A small helical domain poses a mixed chemical problem for a binder. This one is rich in isoleucine, methionine and phenylalanine, which reward nonpolar contact, yet lysines and glutamates are scattered among them, and a buried charge without a partner is costly. A binder must cover the oily side chains and still answer the polar ones.

The target is the C-terminal domain-containing region of sporulation initiation factor Spo0A from Erysipelotrichaceae; Spo0A is best known as a master regulator of bacterial spore formation. The binder is a nanobody, a single antibody domain that usually recognizes its target through three variable loops, CDR1, CDR2 and CDR3. Everything here, structures and binding effects alike, was computed, and none of it was measured. Residues are numbered sequentially along each chain, not by an antibody scheme.

Target sequence: MKFDGKYDKVIQEIAEEEGITVQDVRIYMEEAIEKAYSANNPSFMKMFGYKKPTIEEFIEIVTMNLQKSRS

Starting nanobody: QVQLVESGGGLVQAGGSLRLSCAASGYTSSIFLMGWFRQAPGKEREGVAAMILAGGRTLYADSVKGRFTISRDKGKNTVYLQMDSLKPEDTATYYCAAVRWLGPPPDLYHWGQGTQVTVSS

A model of the two together, with the target as the first chain:
Amino acid sequence: MKFDGKYDKVIQEIAEEEGITVQDVRIYMEEAIEKAYSANNPSFMKMFGYKKPTIEEFIEIVTMNLQKSRS
Amino acid sequence: QVQLVESGGGLVQAGGSLRLSCAASGYTSSIFLMGWFRQAPGKEREGVAAMILAGGRTLYADSVKGRFTISRDKGKNTVYLQMDSLKPEDTATYYCAAVRWLGPPPDLYHWGQGTQVTVSS
């Protein structure tokens, strides 16, 4: 599984700050990603190669864009 | 709605330092990442530094590692970019950015209006 476990600490800390469970954070993030994907937003689609990303793929791609010297 | 306000830009001599600030307000509870992008005239916007707010993990572009430091106010959605050993090639408009883990579909990224940094030789 791609990026399995890599962002578990990030998700756990979001859950603690929000006062909800890790599973709830994952559900809410999946819902937000689904809404963005279903809206067929061109920038979102280009960013993720016209595929619906997993939660881990979303976090990785957003953070990887900040590590590159090109957009 | 999230509002991002940058401050701290200006004119500085090469080798000098500046500190940028970005304060987030509005619906800030779902922000998981804040960071800095920059854009020089005629170039595409590029990432500079970011922080994953939960846990404080930091990310830097290779061109600024060792010279720039991102930090945040404890318990707040305010981040800072300390820029040391500035070079003329760091000249750009610097934009604060925030990424939400929950929000309206077209607006997973939020941008400030930008602050100008000019480094003279």
């Amino acid at each position: 599984m791609k990026f399995d476990g890599k962002y578990d600490k990030v998700i756990q800390e979001i859950a603690e700050e929000e006062g909800i469970t890790v599973q709830d954070v994952r559900i809410y993030m999946e819902e937000a990603i689904e809404k963005a994907y279903s809206a067929n937003n061109p920038s979102f689609m280009k960013m993720f190669g016209y595929k619906k990303p997993t939660i881990e793929e979303f976090i990785e791609i957003v953070t990887m864009n900040l590590q590159k010297s090109r957009s | 709605q999230v509002q991002l306000v940058e401050s701290g830009g200006g004119l500085v001599q090469a080798g000098g330092s500046l500190r940028l600030s970005c304060a987030a307000s509005g619906y800030t509870s779902s922000i998981f990442l804040m960071g800095w992008f920059r854009q020089a005239p005629g170039k595409e916007r590029e990432g500079v530094a970011a922080m994953i707010l939960a846990g404080g993990r930091t990310l830097y572009a290779d061109s600024v590692k060792g010279r720039f430091t991102i930090s945040r106010d404890k318990g707040k959605n305010t981040v800072y970019l300390q820029m040391d050993s500035l070079k003329p090639e760091d000249t750009a408009t610097y934009y604060c950015a925030a990424v939400r883990w929950l929000g309206p579909p077209p607006d997973l990224y939020h941008w400030g209006q930008g602050t100008q940094v000019t480094v003279s030789s």

Each candidate carried one or more mutations on the best design so far, the incumbent. Its mutations were kept only if computed binding went up.

## Candidate 1: G55L/L108F

G55L, in CDR2, and L108F, in CDR3, were made together on the starting nanobody. Computed binding went down, and the starting design remained the incumbent.

The first mutation replaced the smallest residue with a bulky nonpolar one; the second exchanged a branched side chain for a flat aromatic ring. Neither the starting design nor the candidate had a reliably predicted placement on the target, so no contacts can be compared and the drop goes unexplained.

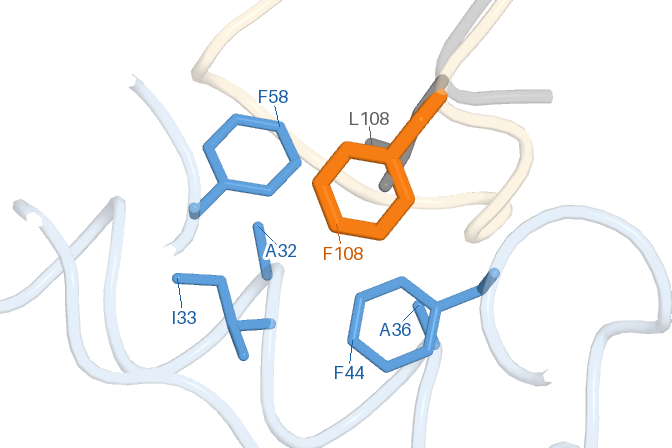
Close-up of L108F, with the old side chain in gray, the new one in orange and target residues Ala32, Ile33, Ala36, Phe44 and Phe58 in blue. In every panel, a dashed line is a polar contact in that particular model; the text follows the consensus of the predictions, so the two can differ.

## Candidate 2: I52Y/A54T

Two CDR2 residues changed here, isoleucine 52 to tyrosine and alanine 54 to threonine. Computed binding went up by a large margin, and the pair became part of the incumbent.

The earlier side chains had no dependable placement to compare. In the new model, binder Tyr52 lay against the target's Val10 and Thr63 and formed a hydrogen bond to Thr63, while binder Thr54 rested on the target's Glu13 and Ile14. Tyrosine probably suits this spot because it offers both an aromatic ring and a polar hydroxyl. The mutations were made together, so their shares of the gain cannot be separated.

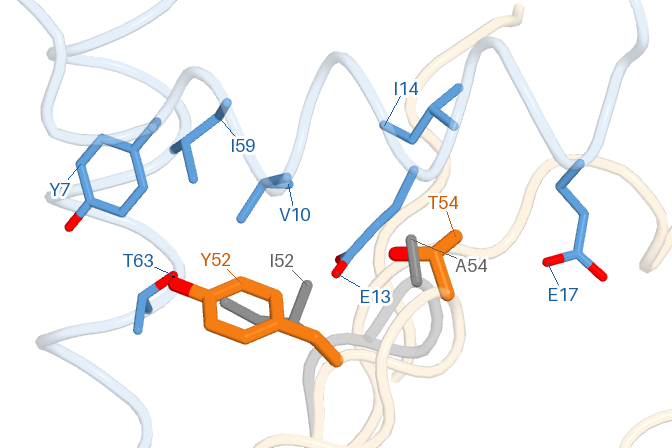
Close-up of I52Y and A54T with target residues Tyr7, Val10, Glu13, Ile14, Glu17, Ile59 and Thr63.

## Candidate 3: F32E/R57H

F32E altered CDR1 and R57H altered CDR2. Computed binding went down steeply, so the incumbent stood.

In the incumbent, binder Phe32 sat among the target's Val10, Ile14, Phe58 and Ile59. Binder Arg57 formed a salt bridge with the target's Glu13, although it also lay close to Lys9, which carries the same charge. With both residues replaced, the model no longer gave a trustworthy interface. A likely contributor is the negative charge that glutamate brought to a nonpolar pocket, but the loss of Arg57 may have mattered too.

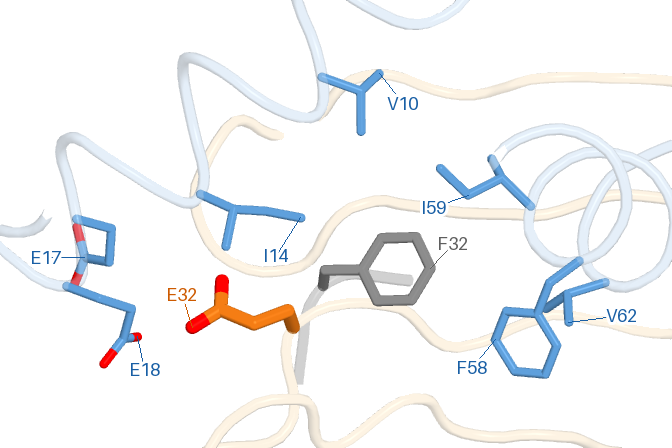
Close-up of F32E with target residues Val10, Ile14, Glu17, Glu18, Phe58, Ile59 and Val62.

## Candidate 4: G35N/A50S

This candidate combined G35N in CDR1 with A50S in CDR2. Computed binding went down, and neither mutation was carried forward.

Binder Gly35 had only grazed the target's Leu66, whereas Asn35 made a hydrogen bond to the backbone of Val62. Binder Ala50 had rested on Leu66; Ser50 instead made light contact with Thr63 and Met64. Nearby, binder Leu33 lost its contact with Leu66, and binder Phe37 lost both Asn65 and Leu66, though binder Leu108 gained Val62. The new hydrogen bond apparently did not repay the nonpolar contact lost around Leu66.

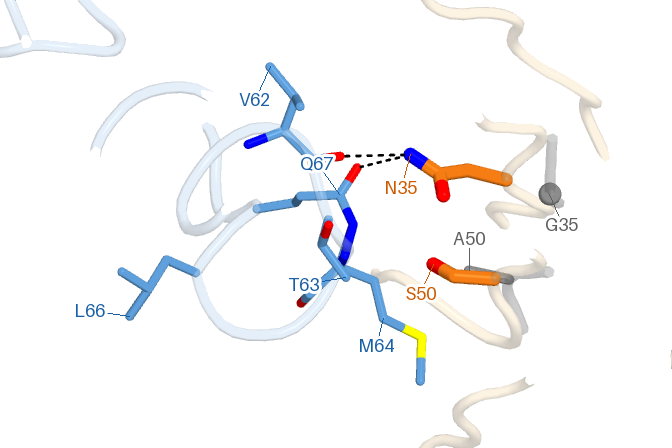
Close-up of G35N and A50S with target residues Val62, Thr63, Met64, Leu66 and Gln67.

## Candidate 5: A50W/L108M

A50W put the largest natural side chain in place of a small one in CDR2, and L108M swapped one nonpolar residue for another in CDR3. Computed binding went down by a wide margin; the incumbent was unchanged.

Binder Ala50 had touched the target's Leu66, but Trp50 lay against Thr63 and Gln67. Binder Leu108 had contacted Ser43, Phe44, Met47 and Phe48, while Met108 met Ala32, Ile33 and Phe58. The backbone of binder Gly55 gained a hydrogen bond to Glu13. Against that, Phe37 lost Asn65 and Leu66, and the backbone hydrogen bond between binder Val48 and target Leu66 disappeared. Tryptophan was probably too bulky for the space Ala50 had filled, though L108M may share the blame.

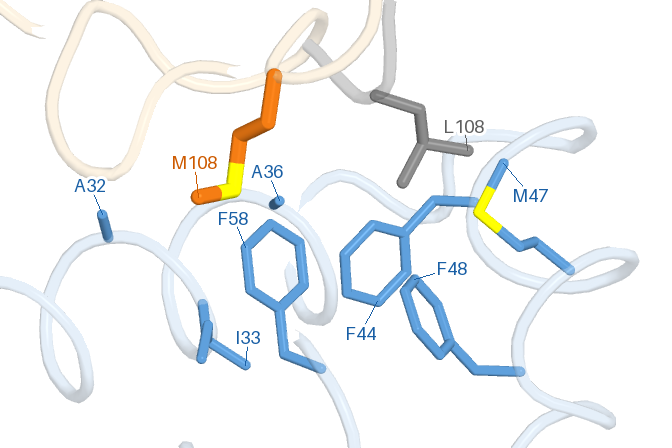
Close-up of L108M with target residues Ala32, Ile33, Ala36, Phe44, Met47, Phe48 and Phe58.

## Candidate 6: Y52W/Y109R

Here tyrosine was replaced at two places, by tryptophan at position 52 in CDR2 and by arginine at position 109 in CDR3. The result was a large fall in computed binding, and both tyrosines stayed in the incumbent.

Trp52 kept contact with the target's Val10 and Thr63 and added Tyr7 and Ile59, but the hydrogen bond to Thr63 was gone. Binder Tyr109 had lain against Met47, Val62 and Leu66, with a hydrogen bond to the backbone of Val62; Arg109 made only marginal contact with those three. Binder Leu33 also lost Val62, and the backbone hydrogen bonds from binder Val48 and Ala49 to Leu66 vanished. Arginine's charge is a plausible mismatch for this mostly nonpolar patch, but the pair does not show how much each mutation cost.

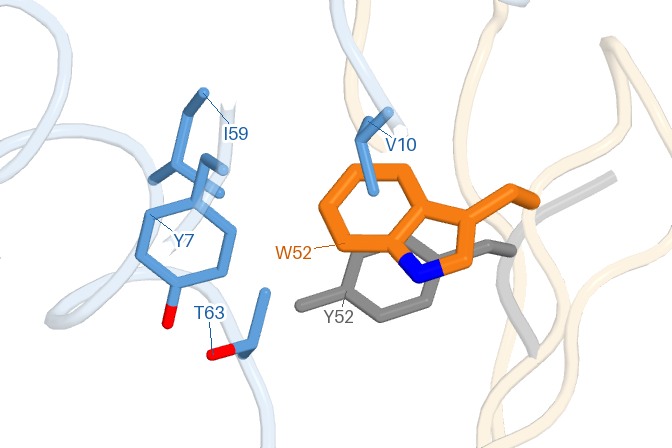
Close-up of Y52W with target residues Tyr7, Val10, Ile59 and Thr63.

## Candidate 7: L33H/G55L/L59P

L33H in CDR1 was joined by two CDR2 mutations, G55L and L59P. Computed binding went down sharply, leaving the incumbent as it was.

Before the change, binder Leu33 covered the target's Val62 and Leu66, Gly55 lightly touched Glu13, and Leu59 lay on Gln67. Afterwards none of the three had a reliable placement. Histidine is more polar than leucine and so probably suits Val62 and Leu66 less well, but three simultaneous mutations leave the main cause open.

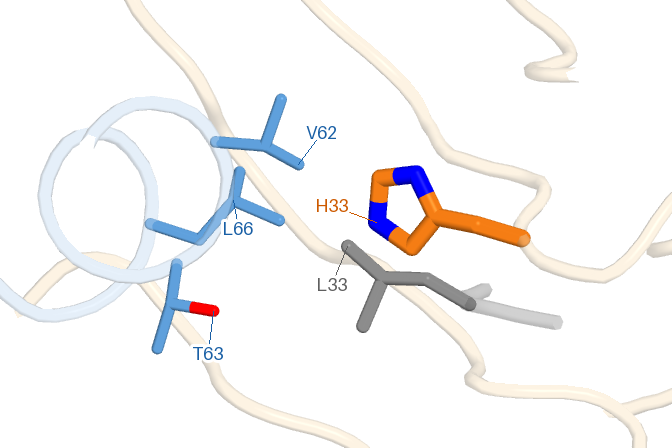
Close-up of L33H with target residues Val62, Thr63 and Leu66.

## Candidate 8: S29N/P105K

S29N, in CDR1, came together with P105K, in CDR3. Computed binding went up, and both mutations entered the incumbent.

The contacts at the mutated positions do not account for this. Binder residue 29 brushed the target's Glu18 both before and after, and Lys105 had no lasting contact where Pro105 had met Ala36. Elsewhere, binder Ala97 gained Leu66, Pro106 gained Ala39 and Leu108 gained Ala32. In exchange, Phe37 lost Asn65, binder Glu44 lost a salt bridge with Arg70, and Ser63 lost a hydrogen bond to Ser69. With gains and losses so mixed, the reason for the improvement remains unclear.

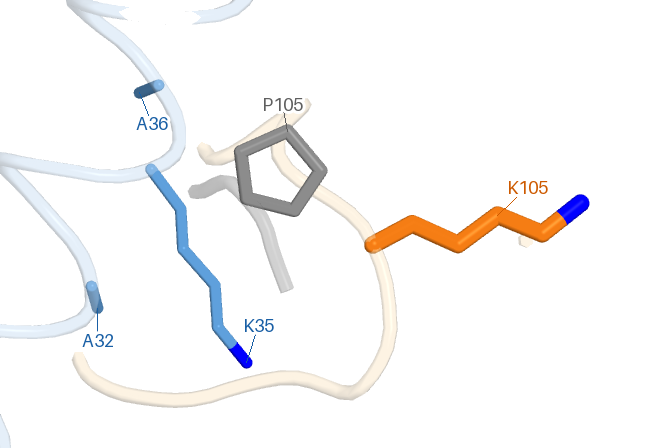
Close-up of P105K with target residues Ala32, Lys35 and Ala36.

## Candidate 9: L108F/Y109F

Two neighboring CDR3 residues, Leu108 and Tyr109, both became phenylalanine. Computed binding went down, and the incumbent kept its leucine and tyrosine.

Binder Leu108 had touched the target's Ala32, Ile33, Ala36 and Phe58; Phe108 gave up Ile33 and reached Phe44. At the next position, Phe109 kept Met47 and Val62 and added Asn65 and Leu66. Binder Leu33, Leu102 and Pro106 also gained Thr63, Tyr28 and Asn41 respectively. These contacts do not explain the decline, a reminder that a broader interface is not necessarily a better one.

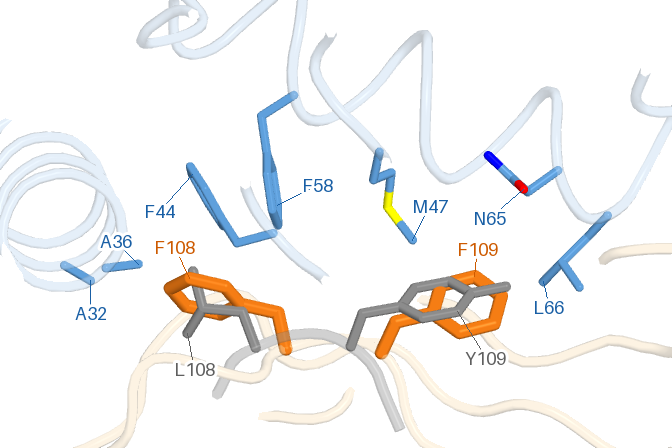
Close-up of L108F and Y109F with target residues Ala32, Ala36, Phe44, Met47, Phe58, Asn65 and Leu66.

## Candidate 10: L33F/G35E

Both mutations fell in CDR1: L33F enlarged a nonpolar side chain, and G35E introduced a negative charge. Computed binding went down by a large margin, so neither was kept.

Binder Leu33 had covered the target's Val62 and Leu66, but Phe33 met Thr63 instead. Glu35 made only faint contact with Val62 and Asn65, in place of Gly35's light touch on Leu66. Leu59 gained Leu66 and Leu102 gained Tyr28. However, Phe37 lost Leu66, and two backbone hydrogen bonds were lost, from binder Gly47 to Lys68 and from Val48 to Leu66. A charge beside Val62 may well have been unfavorable, though the shift of residue 33 could have contributed as much.

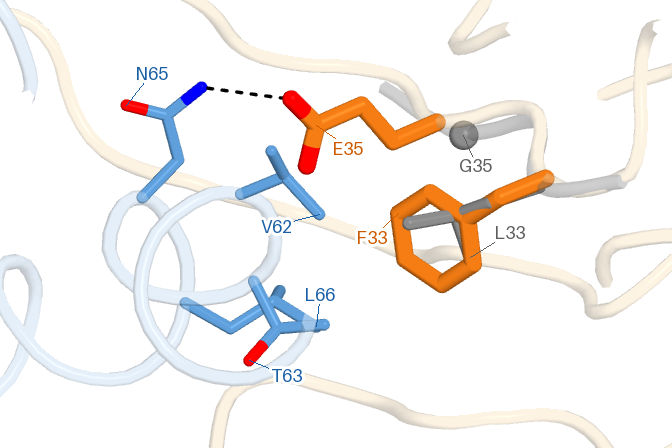
Close-up of L33F and G35E with target residues Val62, Thr63, Asn65 and Leu66.

## Candidate 11: L33R/L59P/V99L

This candidate carried L33R in CDR1, L59P in CDR2 and V99L in CDR3. Computed binding went down heavily, and the incumbent held.

In the incumbent, binder Leu33 lay against the target's Val62 and Leu66, Leu59 against Gln67, and Val99 against Phe58 and Val62. The candidate had no dependable placement for any of them. Arginine's positive charge probably fits poorly against Val62 and Leu66. V99L, a modest change between nonpolar residues, cannot be judged in this company.

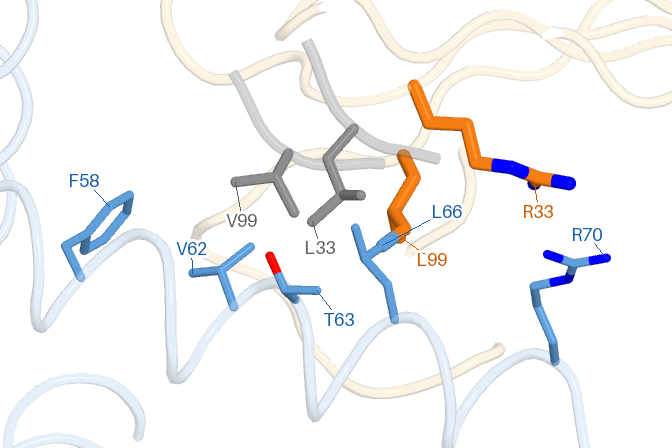
Close-up of L33R and V99L with target residues Phe58, Val62, Thr63, Leu66 and Arg70.

## Candidate 12: G103A/P104I/K105P

Three consecutive CDR3 residues changed: G103A, P104I and K105P, the last restoring the proline of the starting design. Computed binding went up, and all three mutations joined the incumbent.

None of the replaced residues had held a steady contact. Ile104 now settled against the target's Ala32, Ile33, Ala36 and Phe58, while Ala103 and Pro105 lightly touched Ala32 and Phe44. Elsewhere, Phe37 regained Asn65, Ser63 regained its hydrogen bond to Ser69, and binder Glu46 made one to the backbone of Arg70. Ala97 lost Leu66, and Pro106 lost Ala36 and Ala39. Isoleucine's nonpolar side chain matches its new surroundings and may have helped, although the trio was never separated.

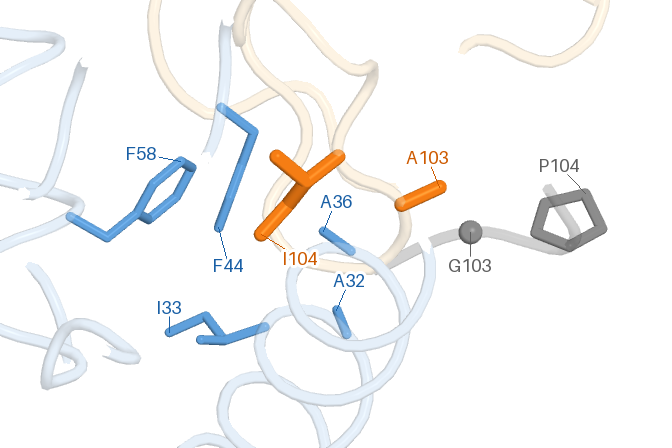
Close-up of G103A and P104I, with the old binder laid onto the new pose and target residues Ala32, Ile33, Ala36, Phe44 and Phe58.

## Candidate 13: A50T/T54D

A50T and T54D both altered CDR2. Computed binding went down by a large margin; alanine 50 and threonine 54 were retained.

The whole predicted pose shifted. Thr50 exchanged Ala50's contact with the target's Leu66 for a hydrogen bond to Gln67. Asp54 reached Lys9, Val10 and Glu13, with a hydrogen bond to the backbone of Val10, and left Ile14. Binder Tyr27 gained a hydrogen bond to Glu18, Asn29 gained Glu17 and Leu33 gained Thr63, but Phe32 lost Phe58, Leu33 lost Val62 and Phe37 lost Asn65. Placing aspartate near Glu13 brings two negative charges together, a possible part of the penalty despite the nearby Lys9.

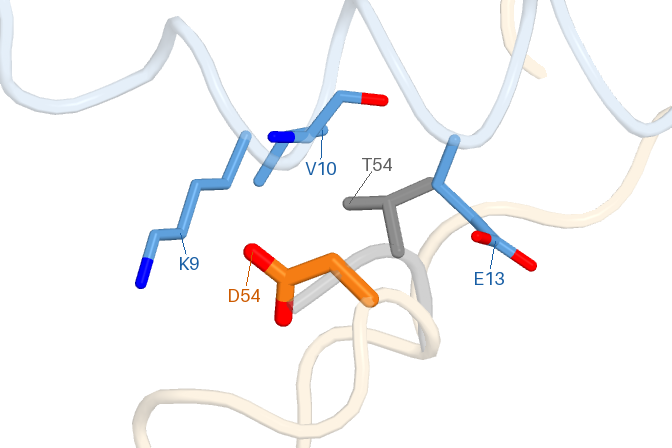
Close-up of T54D, with the old binder laid onto the new pose and target residues Lys9, Val10 and Glu13.

## Candidate 14: T54K/G55S/R57L

Three CDR2 mutations were combined: T54K, G55S and R57L. Computed binding went down steeply, and none was adopted.

Lys54 kept contact with the target's Glu13 but lost Ile14. The backbone of Ser55 made a hydrogen bond to Glu13. Arg57 had formed a salt bridge with that same glutamate, whereas Leu57 found no steady partner. Binder Trp101 gained a hydrogen bond to Glu18 and contact with Ile20, and Leu33 gained Thr63. Meanwhile Phe32 lost Phe58, Leu33 lost Val62 and Phe37 lost Asn65. Uncharged leucine cannot replace arginine's salt bridge, which probably accounts for some of the fall.

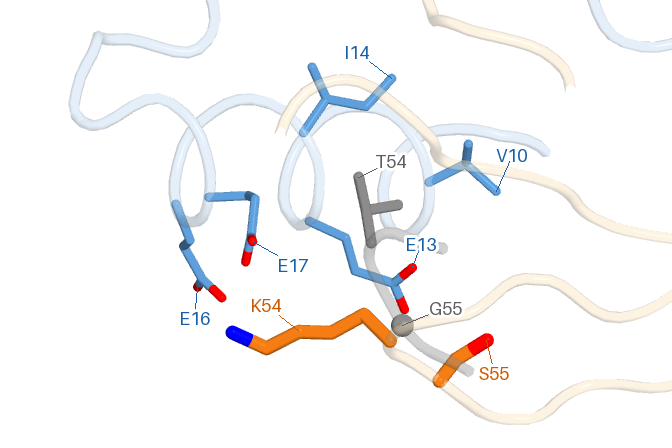
Close-up of T54K and G55S with target residues Val10, Glu13, Ile14, Glu16 and Glu17.

## Candidate 15: F32L/G55N

F32L trimmed an aromatic residue in CDR1, and G55N added a polar side chain in CDR2. Computed binding went down, though less severely than in the steepest failures, and the incumbent was kept.

Leu32 retained the target's Ile59 but lost Val10, Ile14 and Phe58. Asn55 turned a light touch on Glu13 into firm contact with a hydrogen bond, and Thr54 gained a hydrogen bond to Glu13 as well. Binder Tyr109 lost its hydrogen bond to Asn65. Leucine, smaller than phenylalanine and without its ring, probably covers this nonpolar pocket less completely, and the new polar contacts did not make up the difference.

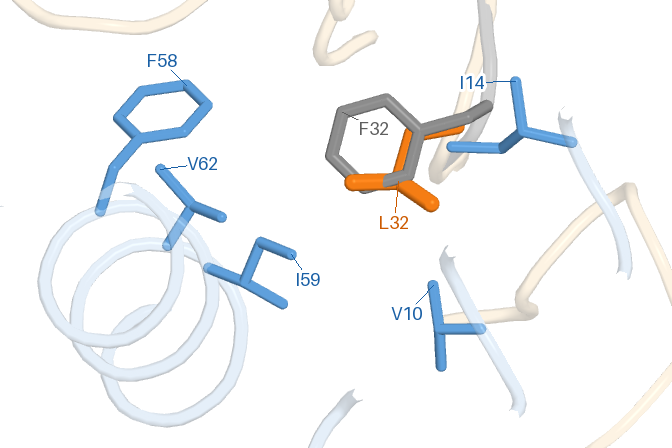
Close-up of F32L with target residues Val10, Ile14, Phe58, Ile59 and Val62.

## Candidate 16: L59R/Y109W

L59R, in CDR2, was paired with Y109W, in CDR3. Computed binding went down by a large margin, and the incumbent survived intact.

Arg59 still lay against the target's Gln67, as Leu59 had. Trp109 kept Val62 and Leu66 but lost both of Tyr109's hydrogen bonds, one to the backbone of Val62 and one to Asn65. Binder Glu46 lost Ser69 and its hydrogen bond to the backbone of Arg70, and the backbone hydrogen bond between binder Gly47 and Lys68 was also lost. Tryptophan lacks tyrosine's hydroxyl, which may explain part of the decline; L59R could account for the rest.

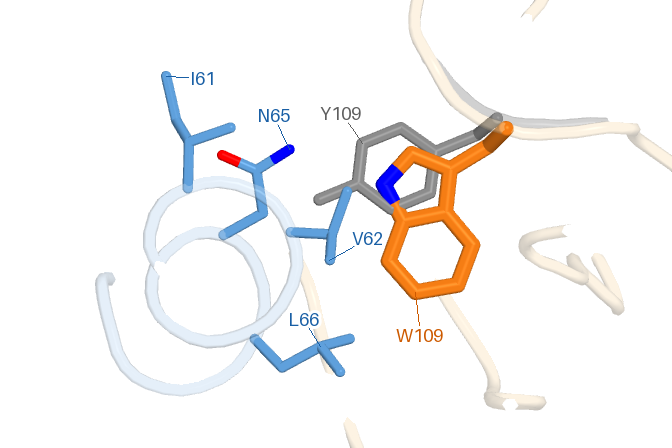
Close-up of Y109W with target residues Ile61, Val62, Asn65 and Leu66.

## Candidate 17: A50L/L59H

A50L and L59H changed two CDR2 residues at once. Computed binding went down sharply, and neither mutation was accepted.

In the incumbent, binder Ala50 rested on the target's Leu66 and Leu59 on Gln67. Neither replacement had a reliable placement. Leucine's extra bulk may be poorly tolerated where alanine fitted, but L59H prevents a firm assignment.

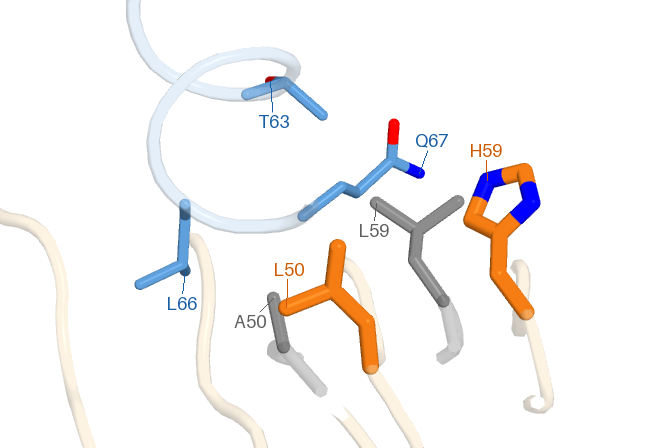
Close-up of A50L and L59H with target residues Thr63, Leu66 and Gln67.

## The resulting design

The best design was therefore the one established by G103A/P104I/K105P. Relative to the starting nanobody it carries S29N, I52Y, A54T, G103A and P104I. Its computed binding is far above the start, and its interface is confidently predicted.

Final nanobody: QVQLVESGGGLVQAGGSLRLSCAASGYTNSIFLMGWFRQAPGKEREGVAAMYLTGGRTLYADSVKGRFTISRDKGKNTVYLQMDSLKPEDTATYYCAAVRWLAIPPDLYHWGQGTQVTVSS

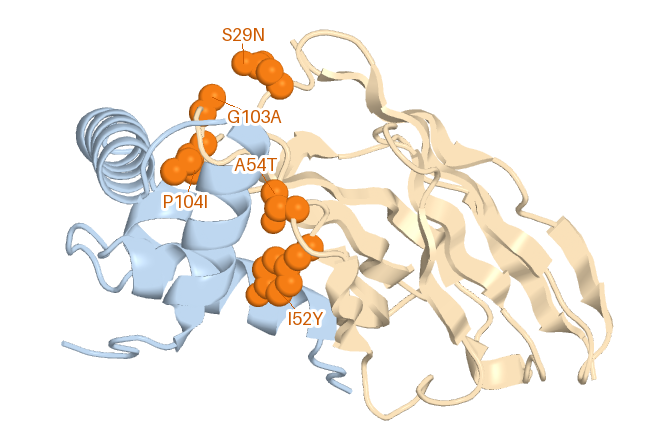
The whole final complex, with the target in pale blue, the binder in pale orange and the side chains that differ from the start as orange spheres.

## What this target wants from a binder

The predictions favor a broad nonpolar interface with a few well-placed polar contacts. In CDR1, position 32 calls for a large aromatic residue: Phe32 fills the pocket formed by the target's Val10, Ile14, Phe58 and Ile59, and candidates with glutamate or leucine there fared worse. Position 33 favors leucine against Val62 and Leu66; histidine, phenylalanine and arginine all appeared in losing combinations.

In CDR2, position 50 seems to want a side chain both small and nonpolar, since serine, threonine, leucine and tryptophan all came with losses. Tyr52 combines ring contact with a hydrogen bond to Thr63. Thr54 suits Glu13 and Ile14 better than aspartate or lysine appeared to, and Arg57 should be kept for its salt bridge with Glu13. Leu59, over Gln67, is best left alone, though it was never tested by itself.

In CDR3, Ile104 supplies nonpolar contact with Ala32, Ile33, Ala36 and Phe58, and Leu108 extends that surface toward Phe44 and Met47. Tyr109 pairs contact with Val62 and Leu66 with hydrogen bonds to Asn65 and the backbone of Val62; arginine, phenylalanine and tryptophan each accompanied a decline. The framework adds backbone hydrogen bonds to Leu66 and Lys68, which several losing candidates disrupted.

The main things to avoid are charges facing the nonpolar patches, bulk at position 50, and polar gains bought with lost nonpolar cover. Because every candidate combined mutations, these remain predicted preferences, not isolated effects.